Biochemist: The target is a histidine kinase from Gemmatimonadota, possibly a single domain of it.

Target sequence: MVYATDRPFRLQCEAHLREAGVVVRLASRQAELAKALGDGSTAAIIVGDDGHDADVARELVDAQPATLGPPVPILQRAPGESIEEIVARALGVTDTLMRQLRSSE

Starting binder: SKKERELRAVIQAYRNAGLAIDKLRKKGKKPSRSLVRKLIRRIAKAYKKASGLDRLAIFNLIRYYLWFRKILKKEGFSKSETRSLKKALLSQ

Computed backbone of the complex, before any changes:
């Protein structure tokens, strides 16, 4: 999931993820993000450097009951981080978890 | 899409398993080994129906597997109880 009110950020993240073979959902509004979180299919949230968007995402994730699934990680774009860099960071999270799973058997 | 429905079915099986255990915990009860094995069989059945799950779907299922394993550990079950689920996930 890419959550941002800034349209250029959403579209650039989507484009880089598609180049890496990852199809993502986009959300610009709180209600869209809340709906995507409620069905449990959201693996991670990429958020721009807008502090308000990050606060919204954190509030919605924290509102999810721990009994309904694992907490959804939030990846907020760091100051000076390029689109390529946050996309690489998001893909690195997936590789880290796969390595952890395989090392346990 | 078909891939999305298959992913959601596995996720729902995990969520139903977590809910069943939580329901007992709220009543001050622990899940029996037979119930845990039944819940695991339901998740494994959903895995068997899924085919061609992409990298993002597999990443999400790793998160659910680890989450469910923590729930069972908290209830006193060893990680060996989930070995079949790990194998099912890795075969995707």
């Amino acid at each position: 999931m890419v959550y941002a009110t800034d349209r250029p950020f959403r579209l650039q993240c989507e484009a880089h993820l598609r180049e890496a073979g990852v199809v993502v959902r986009l959300a610009s509004r709180q209600a869209e993000l809340a709906k995507a979180l409620g069905d449990g299919s959201t693996a991670a949230i990429i958020v721009g450097d807008d502090g308000h968007d990050a606060d919204v995402a954190r509030e919605l994730v924290d509102a999810q009951p721990a009994t309904l699934g694992p907490p959804v990680p939030i990846l907020q774009r760091a100051p000076g981080e390029s689109i390529e860099e946050i996309v690489a960071r998001a893909l690195g999270v997936t590789d880290t978890l796969m390595r952890q799973l395989r090392s346990s058997e | 899409s078909k891939k999305e429905r298959e992913l959601r079915a596995v996720i729902q099986a995990y969520r139903n398993a977590g809910l069943a255990i939580d329901k007992l915990r709220k009543k001050g009860k622990k899940p029996s080994r037979s119930l845990v094995r039944k819940l695991i069989r339901r998740i494994a059945k959903a895995y068997k129906k899924a085919s061609g799950l992409d990298r993002l779907a597999i990443f999400n299922l790793i998160r659910y597997y680890l989450w469910f394993r923590k729930i069972l550990k908290k209830e006193g079950f060893s990680k060996s109880e989930t070995r079949s689920l790990k194998k099912a996930l890795l075969s995707q």

Structural biologist: Every structure and binding outcome here is computed, and none is measured.

Biochemist: On binder helix 3, Phe59 rests against target Ala43, Val93, Thr94 and Leu97, while Asn60 hydrogen-bonds to the target backbone at Ser41, and Arg63 at Thr42, Pro70 and Pro71. Should F59L with N60R and R63K be avoided?

Structural biologist: Yes, predicted binding drops sharply, so the parent sequence stays. Arg60 finds new backbone partners, but Leu59 loses target Ala43 and Lys63 merely touches Pro70. Lysine probably cannot reproduce arginine's spread of hydrogen bonds, though the effects aren't separated.

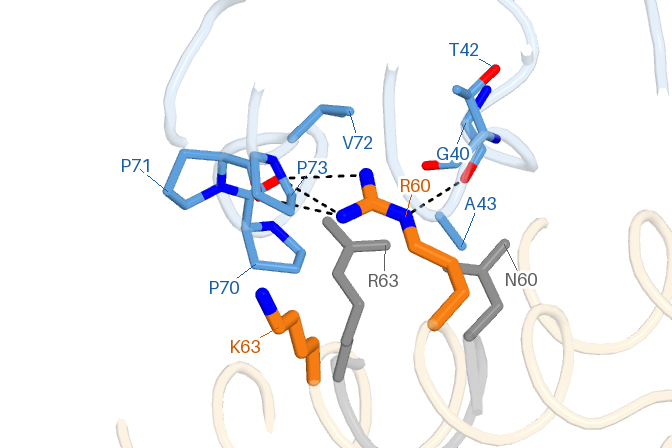
N60R and R63K near target Thr42, Ala43, Pro70 and Pro71, with old side chains gray, new ones orange and target residues blue. In every panel, a dashed line is a polar contact in that particular model; some don't hold up in repeat predictions, and the text doesn't count them.

Biochemist: Leu7, on binder helix 1, has no stable target contact. Does L7H improve predicted binding, or is it a liability?

Structural biologist: It improves it, and this becomes the parent sequence. His7 meets target Ser41, whose polar loop plausibly suits histidine better than leucine. Binder Asn60 now bonds to the target backbone at Gly40, and Arg63 at Ala43.

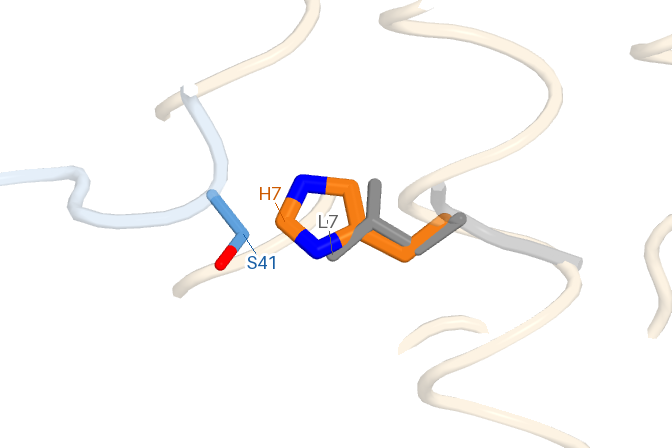
L7H beside target Ser41.

Biochemist: Binder Ser34, on helix 2, makes no lasting contact, and Leu56, on helix 3, touches target Val22. True or false: S34K with L56F would favor binding.

Structural biologist: True, as predicted, and both join the parent sequence. Phe56 spans target Val22, Ala43, Ala90, Leu91 and Thr94, while Lys34 stays off the interface. The ring probably fills this largely nonpolar pocket better, though neither replacement appears alone.

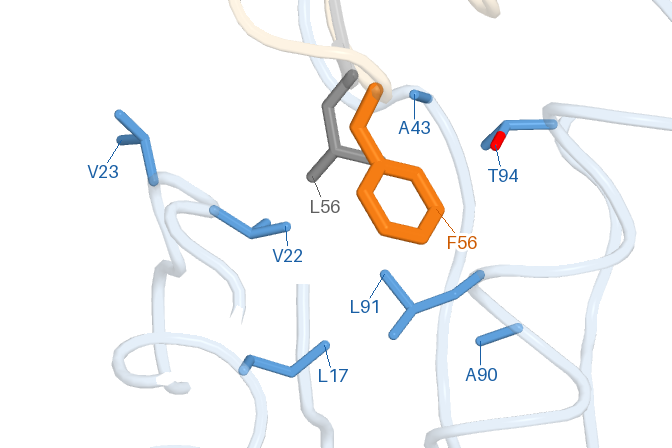
L56F among target Val22, Ala43, Ala90, Leu91 and Thr94.

Biochemist: Binder Arg15, on helix 1, bonds to the backbone of target Gly38 and Leu68, Asn60 bonds to Gly40, and Arg69 grazes Ser104. Should R15L with N60T and R69E be avoided?

Structural biologist: Yes, modelled binding falls steeply. Leu15 keeps only a contact with target Leu68, Thr60 hardly reaches the target, and Glu69 makes no stable contact. Lost backbone hydrogen bonds are the likely cost.

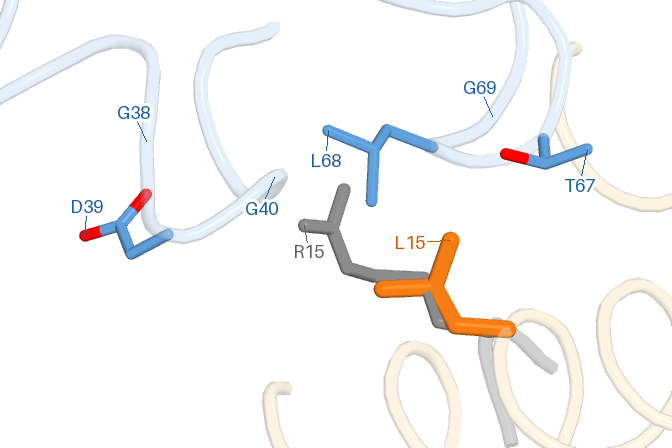
R15L near target Gly38, Asp39, Gly40 and Leu68.

Biochemist: Binder Phe56 occupies its pocket, Ile62 lies against target Leu97, Met98 and Leu101, and Lys79 brushes Ser104. Is F56Y with I62Q and K79F an improvement or a liability?

Structural biologist: A predicted liability. Tyr56 loses target Ala90, Leu91 and Thr94, Gln62 keeps isoleucine's neighbors, and Phe79 has no steady partner. Both the hydroxyl and the amide may sit poorly on nonpolar surfaces.

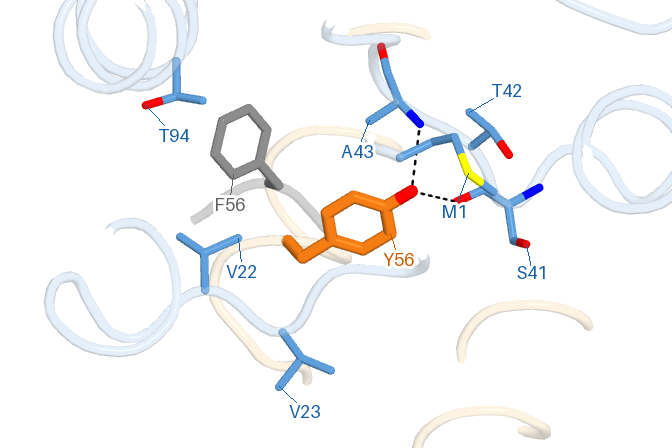
F56Y near target Val22, Ala43 and Thr94.

Biochemist: Binder Asp22, on helix 1, touches target Thr67, and Lys48, on helix 2, has no regular contact. True or false: D22H with K48R would favor binding.

Structural biologist: False; predicted binding is about the same, and neither is kept from this variant. His22 still touches target Thr67 and Arg48 stays away, so that contact apparently doesn't need a negative charge.

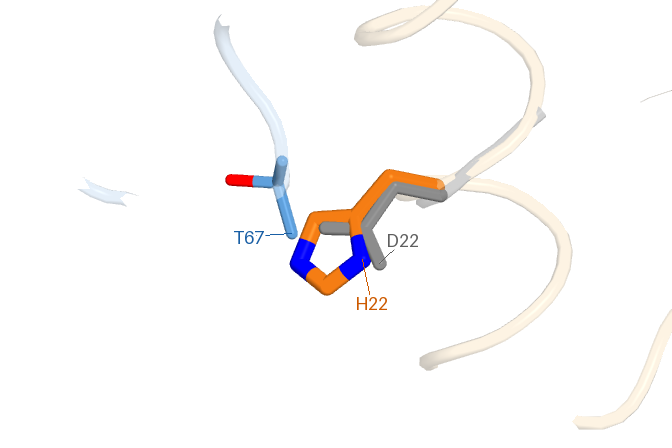
D22H beside target Thr67.

Biochemist: Binder Lys3 has no stable contact, Asp22 meets target Thr67, and Ile62 meets Leu97, Met98 and Leu101. Should K3A with D22H and I62A be avoided?

Structural biologist: No, the combination boosts predicted binding and becomes the parent sequence. Ala3 stays clear, His22 keeps target Thr67, and Ala62 retains only Leu97. Binder Ile58 gains target Met98 and Arg55 forms a salt bridge with Asp95, although binder helix 4 loses some packing against Leu101. A smaller residue 62 may let the helices settle differently, but no replacement is isolated.

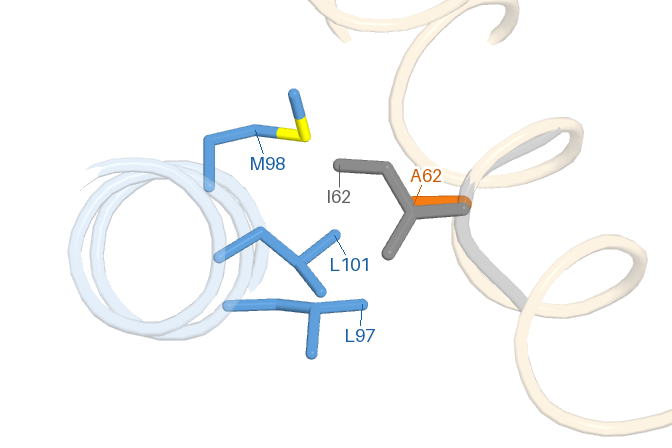
I62A facing target Leu97, Met98 and Leu101.

Biochemist: Binder Ile11, on helix 1, sits against target Gly40. Does I11V help or hurt?

Structural biologist: Neither; it's neutral in the prediction, so Ile11 stays. Valine still reaches target Gly40, suggesting that isoleucine's extra carbon adds little.

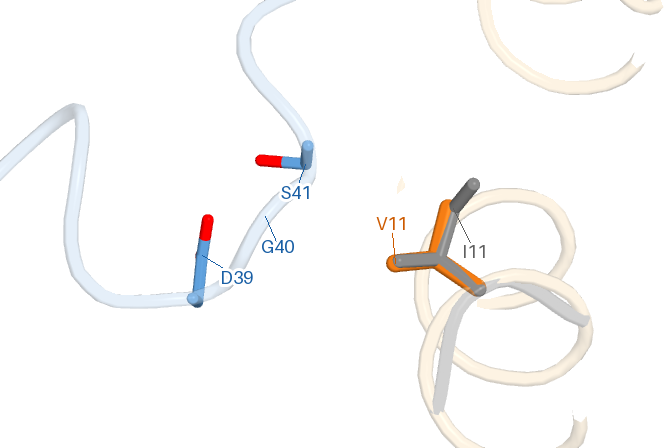
I11V beside target Asp39, Gly40 and Ser41.

Biochemist: Binder Tyr65, on helix 3, contacts target Leu101, and Leu89, on helix 4, skims Met98 and Leu101. True or false: Y65F with L89Y would favor binding.

Structural biologist: False; it is predicted to disfavor binding. Phe65 keeps target Leu101, and Tyr89 now presses against Met98 and Leu101. Binder Lys86 loses its bond to the backbone of target Ser104, but the contacts offer no clear explanation.

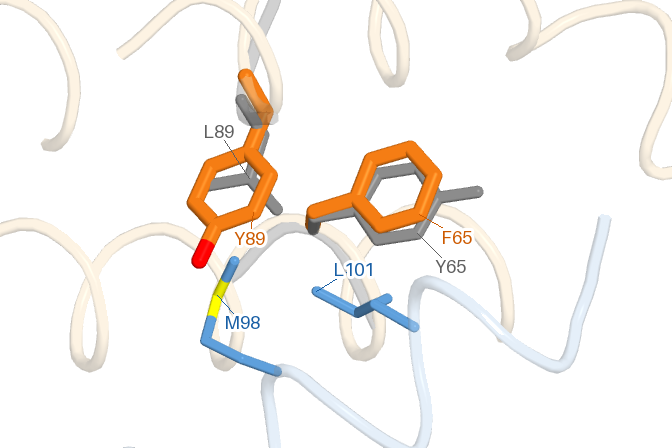
L89Y and Y65F near target Met98 and Leu101.

Biochemist: Should F56D with L89G be avoided? They replace the binder's ring in the Val22 pocket of the target and its glancing contact with Met98 and Leu101.

Structural biologist: Yes, computed binding drops heavily. Asp56 only grazes target Val22 and Val23, and Gly89 has no stable contact. A short, charged side chain probably leaves the pocket unfilled, and glycine may also loosen binder helix 4.

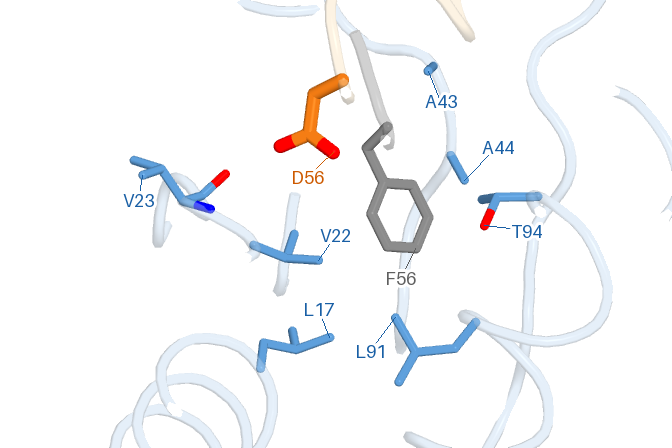
F56D near target Val22, Val23, Ala43, Leu91 and Thr94.

Biochemist: Binder Arg15 bonds to target Gly38 and Leu68, and Leu66, on helix 3, touches Leu101. Is R15H with L66K a gain or a liability?

Structural biologist: It's a liability in the model. His15 keeps the bond to target Leu68 but loses Gly38, Asp39 and Gly40, while Lys66 lies against Leu97 and Leu101. Histidine seems too short to bridge both loops, and lysine brings charge to a greasy patch.

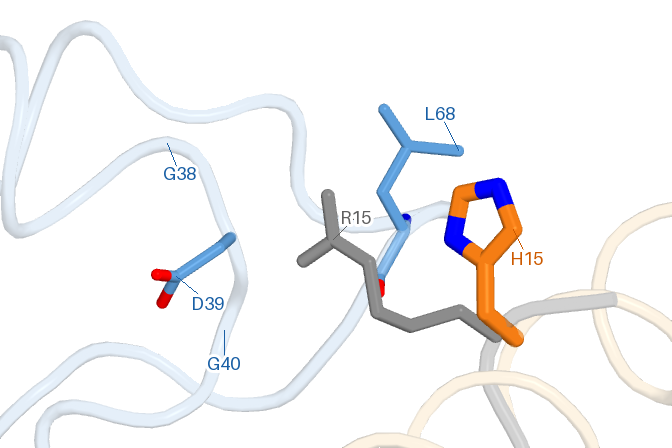
R15H near target Gly38, Asp39, Gly40 and Leu68.

Biochemist: Binder Trp67, on helix 3, bonds to the backbone of target Ala66 and covers Thr67 through Pro70. True or false: W67T would favor binding.

Structural biologist: False; predicted binding is far weaker. The threonine barely reaches target Pro70. This lone replacement suggests that the indole matters greatly, supplying both a broad face and a hydrogen-bond donor.

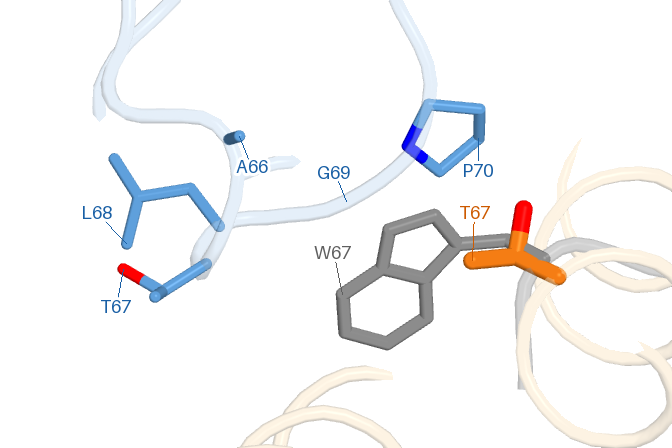
W67T beside target Ala66 through Pro70.

Biochemist: Binder Glu4 touches target Val23, Arg15 bridges Gly38 and Leu68, and Arg55 pairs with Asp95 while contacting Val22 and Leu91. Should E4Q with R15E and R55K be avoided?

Structural biologist: Yes, expected binding drops. Gln4 and Glu15 barely meet the target. Lys55 keeps the salt bridge but trades target Val22 and Leu91 for Thr94. Glutamate cannot donate arginine's hydrogen bonds and may be repelled by target Asp39, which could explain part of the loss.

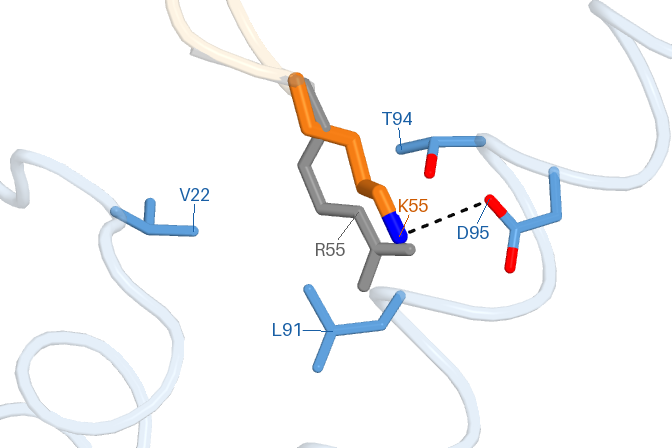
R55K near target Val22, Leu91, Thr94 and Asp95.

Biochemist: Binder Ile58 touches target Met98, Arg63 bonds to the backbone of Ala43, Pro70 and Pro71, and Leu90 touches Arg102. Does I58V with R63Y and L90A improve binding, or is it a liability?

Structural biologist: It's a large predicted liability. Val58 and Ala90 lose their contacts. Tyr63 lies against target Pro70, Pro73 and Leu97 without those hydrogen bonds, so both polar anchoring and packing probably suffer.

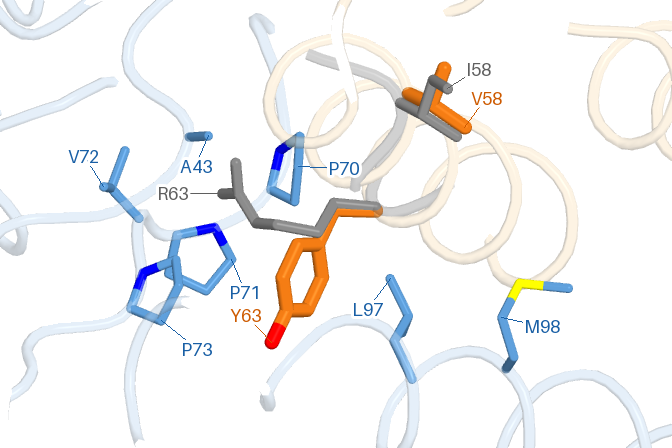
R63Y and I58V near target Ala43, Pro70, Pro73, Leu97 and Met98.

Biochemist: Take R63F alone, replacing the binder arginine bonded to target Ala43, Pro70 and Pro71. True or false: it would favor binding.

Structural biologist: False; modelled binding is much weaker. Phe63 touches the same target residues as tyrosine did. With no other replacement involved, this suggests that nonpolar contact cannot substitute for arginine's bonds to backbone carbonyls.

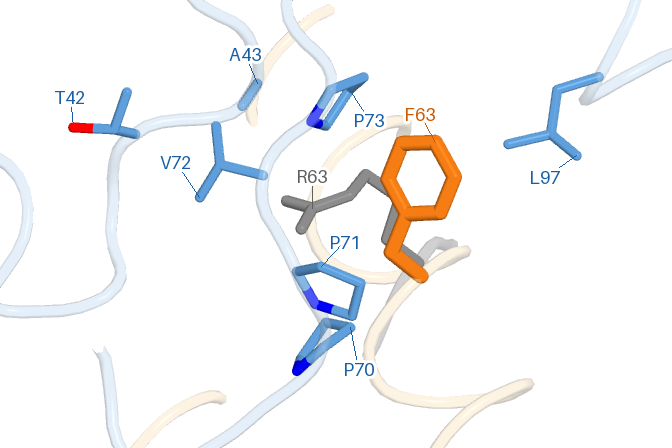
R63F near target Ala43, Pro70, Pro71, Pro73 and Leu97.

Biochemist: Binder Asp54, in the loop before helix 3, touches target Val22 and bonds to the backbone of Val23. Should D54L be avoided?

Structural biologist: Yes, predicted binding declines. Leu54 makes no stable contact, and binder Arg55 loses target Val22. Leucine cannot accept the hydrogen bond that probably holds this loop against the target.

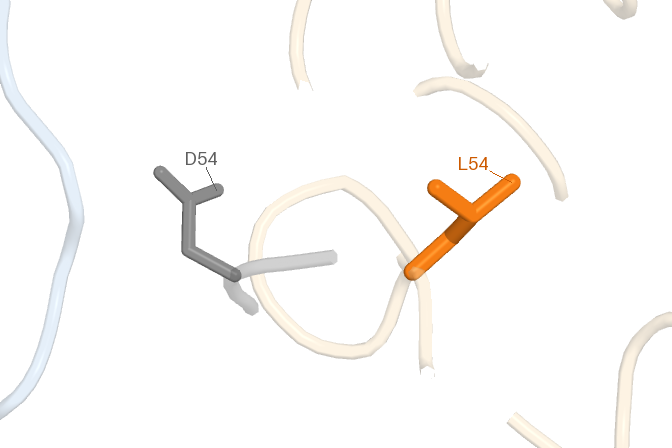
D54L, with the old binder laid onto the new pose and no target residue close enough to draw.

Biochemist: Binder His7 meets target Ser41, Phe56 fills the pocket by Leu91, and Arg63 bonds to Ala43, Pro70 and Pro71. Is H7N with F56N and R63P an improvement or a liability?

Structural biologist: A severe liability, by prediction. Asn7 loses target Ser41, and Asn56 bonds to the Val23 backbone but gives up most of the pocket. Pro63 touches target Pro70 and Leu97 without hydrogen bonding and may distort binder helix 3. Each could contribute.

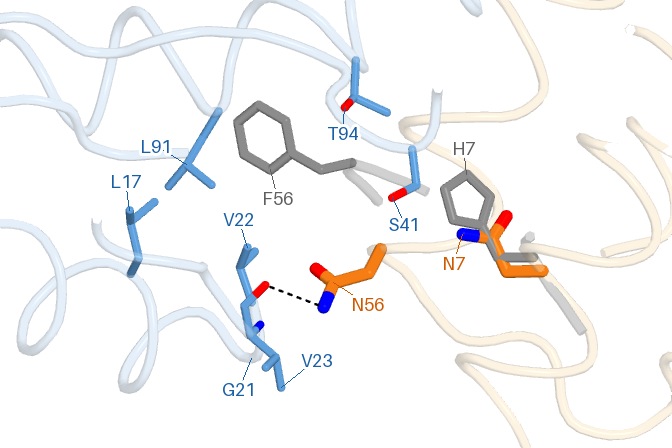
F56N and H7N near target Val22, Val23, Ser41, Leu91 and Thr94.

Biochemist: Which design is best overall?

Structural biologist: The one carrying K3A, L7H, D22H, S34K, L56F and I62A. It is predicted to bind far better than the start, with a confidently modelled interface.

Final binder: SKAEREHRAVIQAYRNAGLAIHKLRKKGKKPSRKLVRKLIRRIAKAYKKASGLDRFAIFNLARYYLWFRKILKKEGFSKSETRSLKKALLSQ

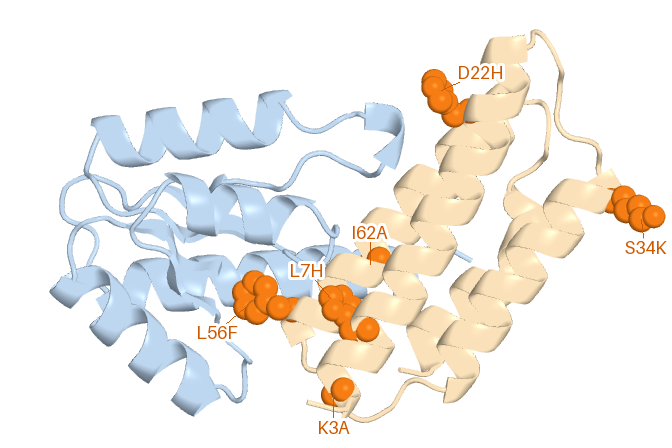
The whole final complex, with the target pale blue, the binder pale orange and side chains that differ from the start as orange spheres.

Biochemist: What does this target want from a binder?

Structural biologist: The predictions favor side chains that hydrogen-bond to its exposed loop backbone. Single replacements support binder Arg63 at target Ala43, Pro70 and Pro71, Trp67 along Ala66 to Pro70, and Asp54 at Val23, as well as His7 against Ser41. Combined replacements suggest keeping binder Arg15 between target Gly38 and Leu68, and Asn60 by Gly40.

They also favor nonpolar packing on the target's C-terminal helix, though this evidence comes from combinations: binder Phe56 in the pocket by target Leu91, Phe59 by Val93 and Leu97, and a small Ala62, with Arg55 pairing with target Asp95 alongside. Binder position 11 tolerates valine, and 22 takes aspartate or histidine.

The predictions argue against polar or charged residues at binder position 56, losing the large ring at 67, and trading the hydrogen-bonding side chains at 15, 54 or 63 for hydrophobic ones, even where new contacts appear.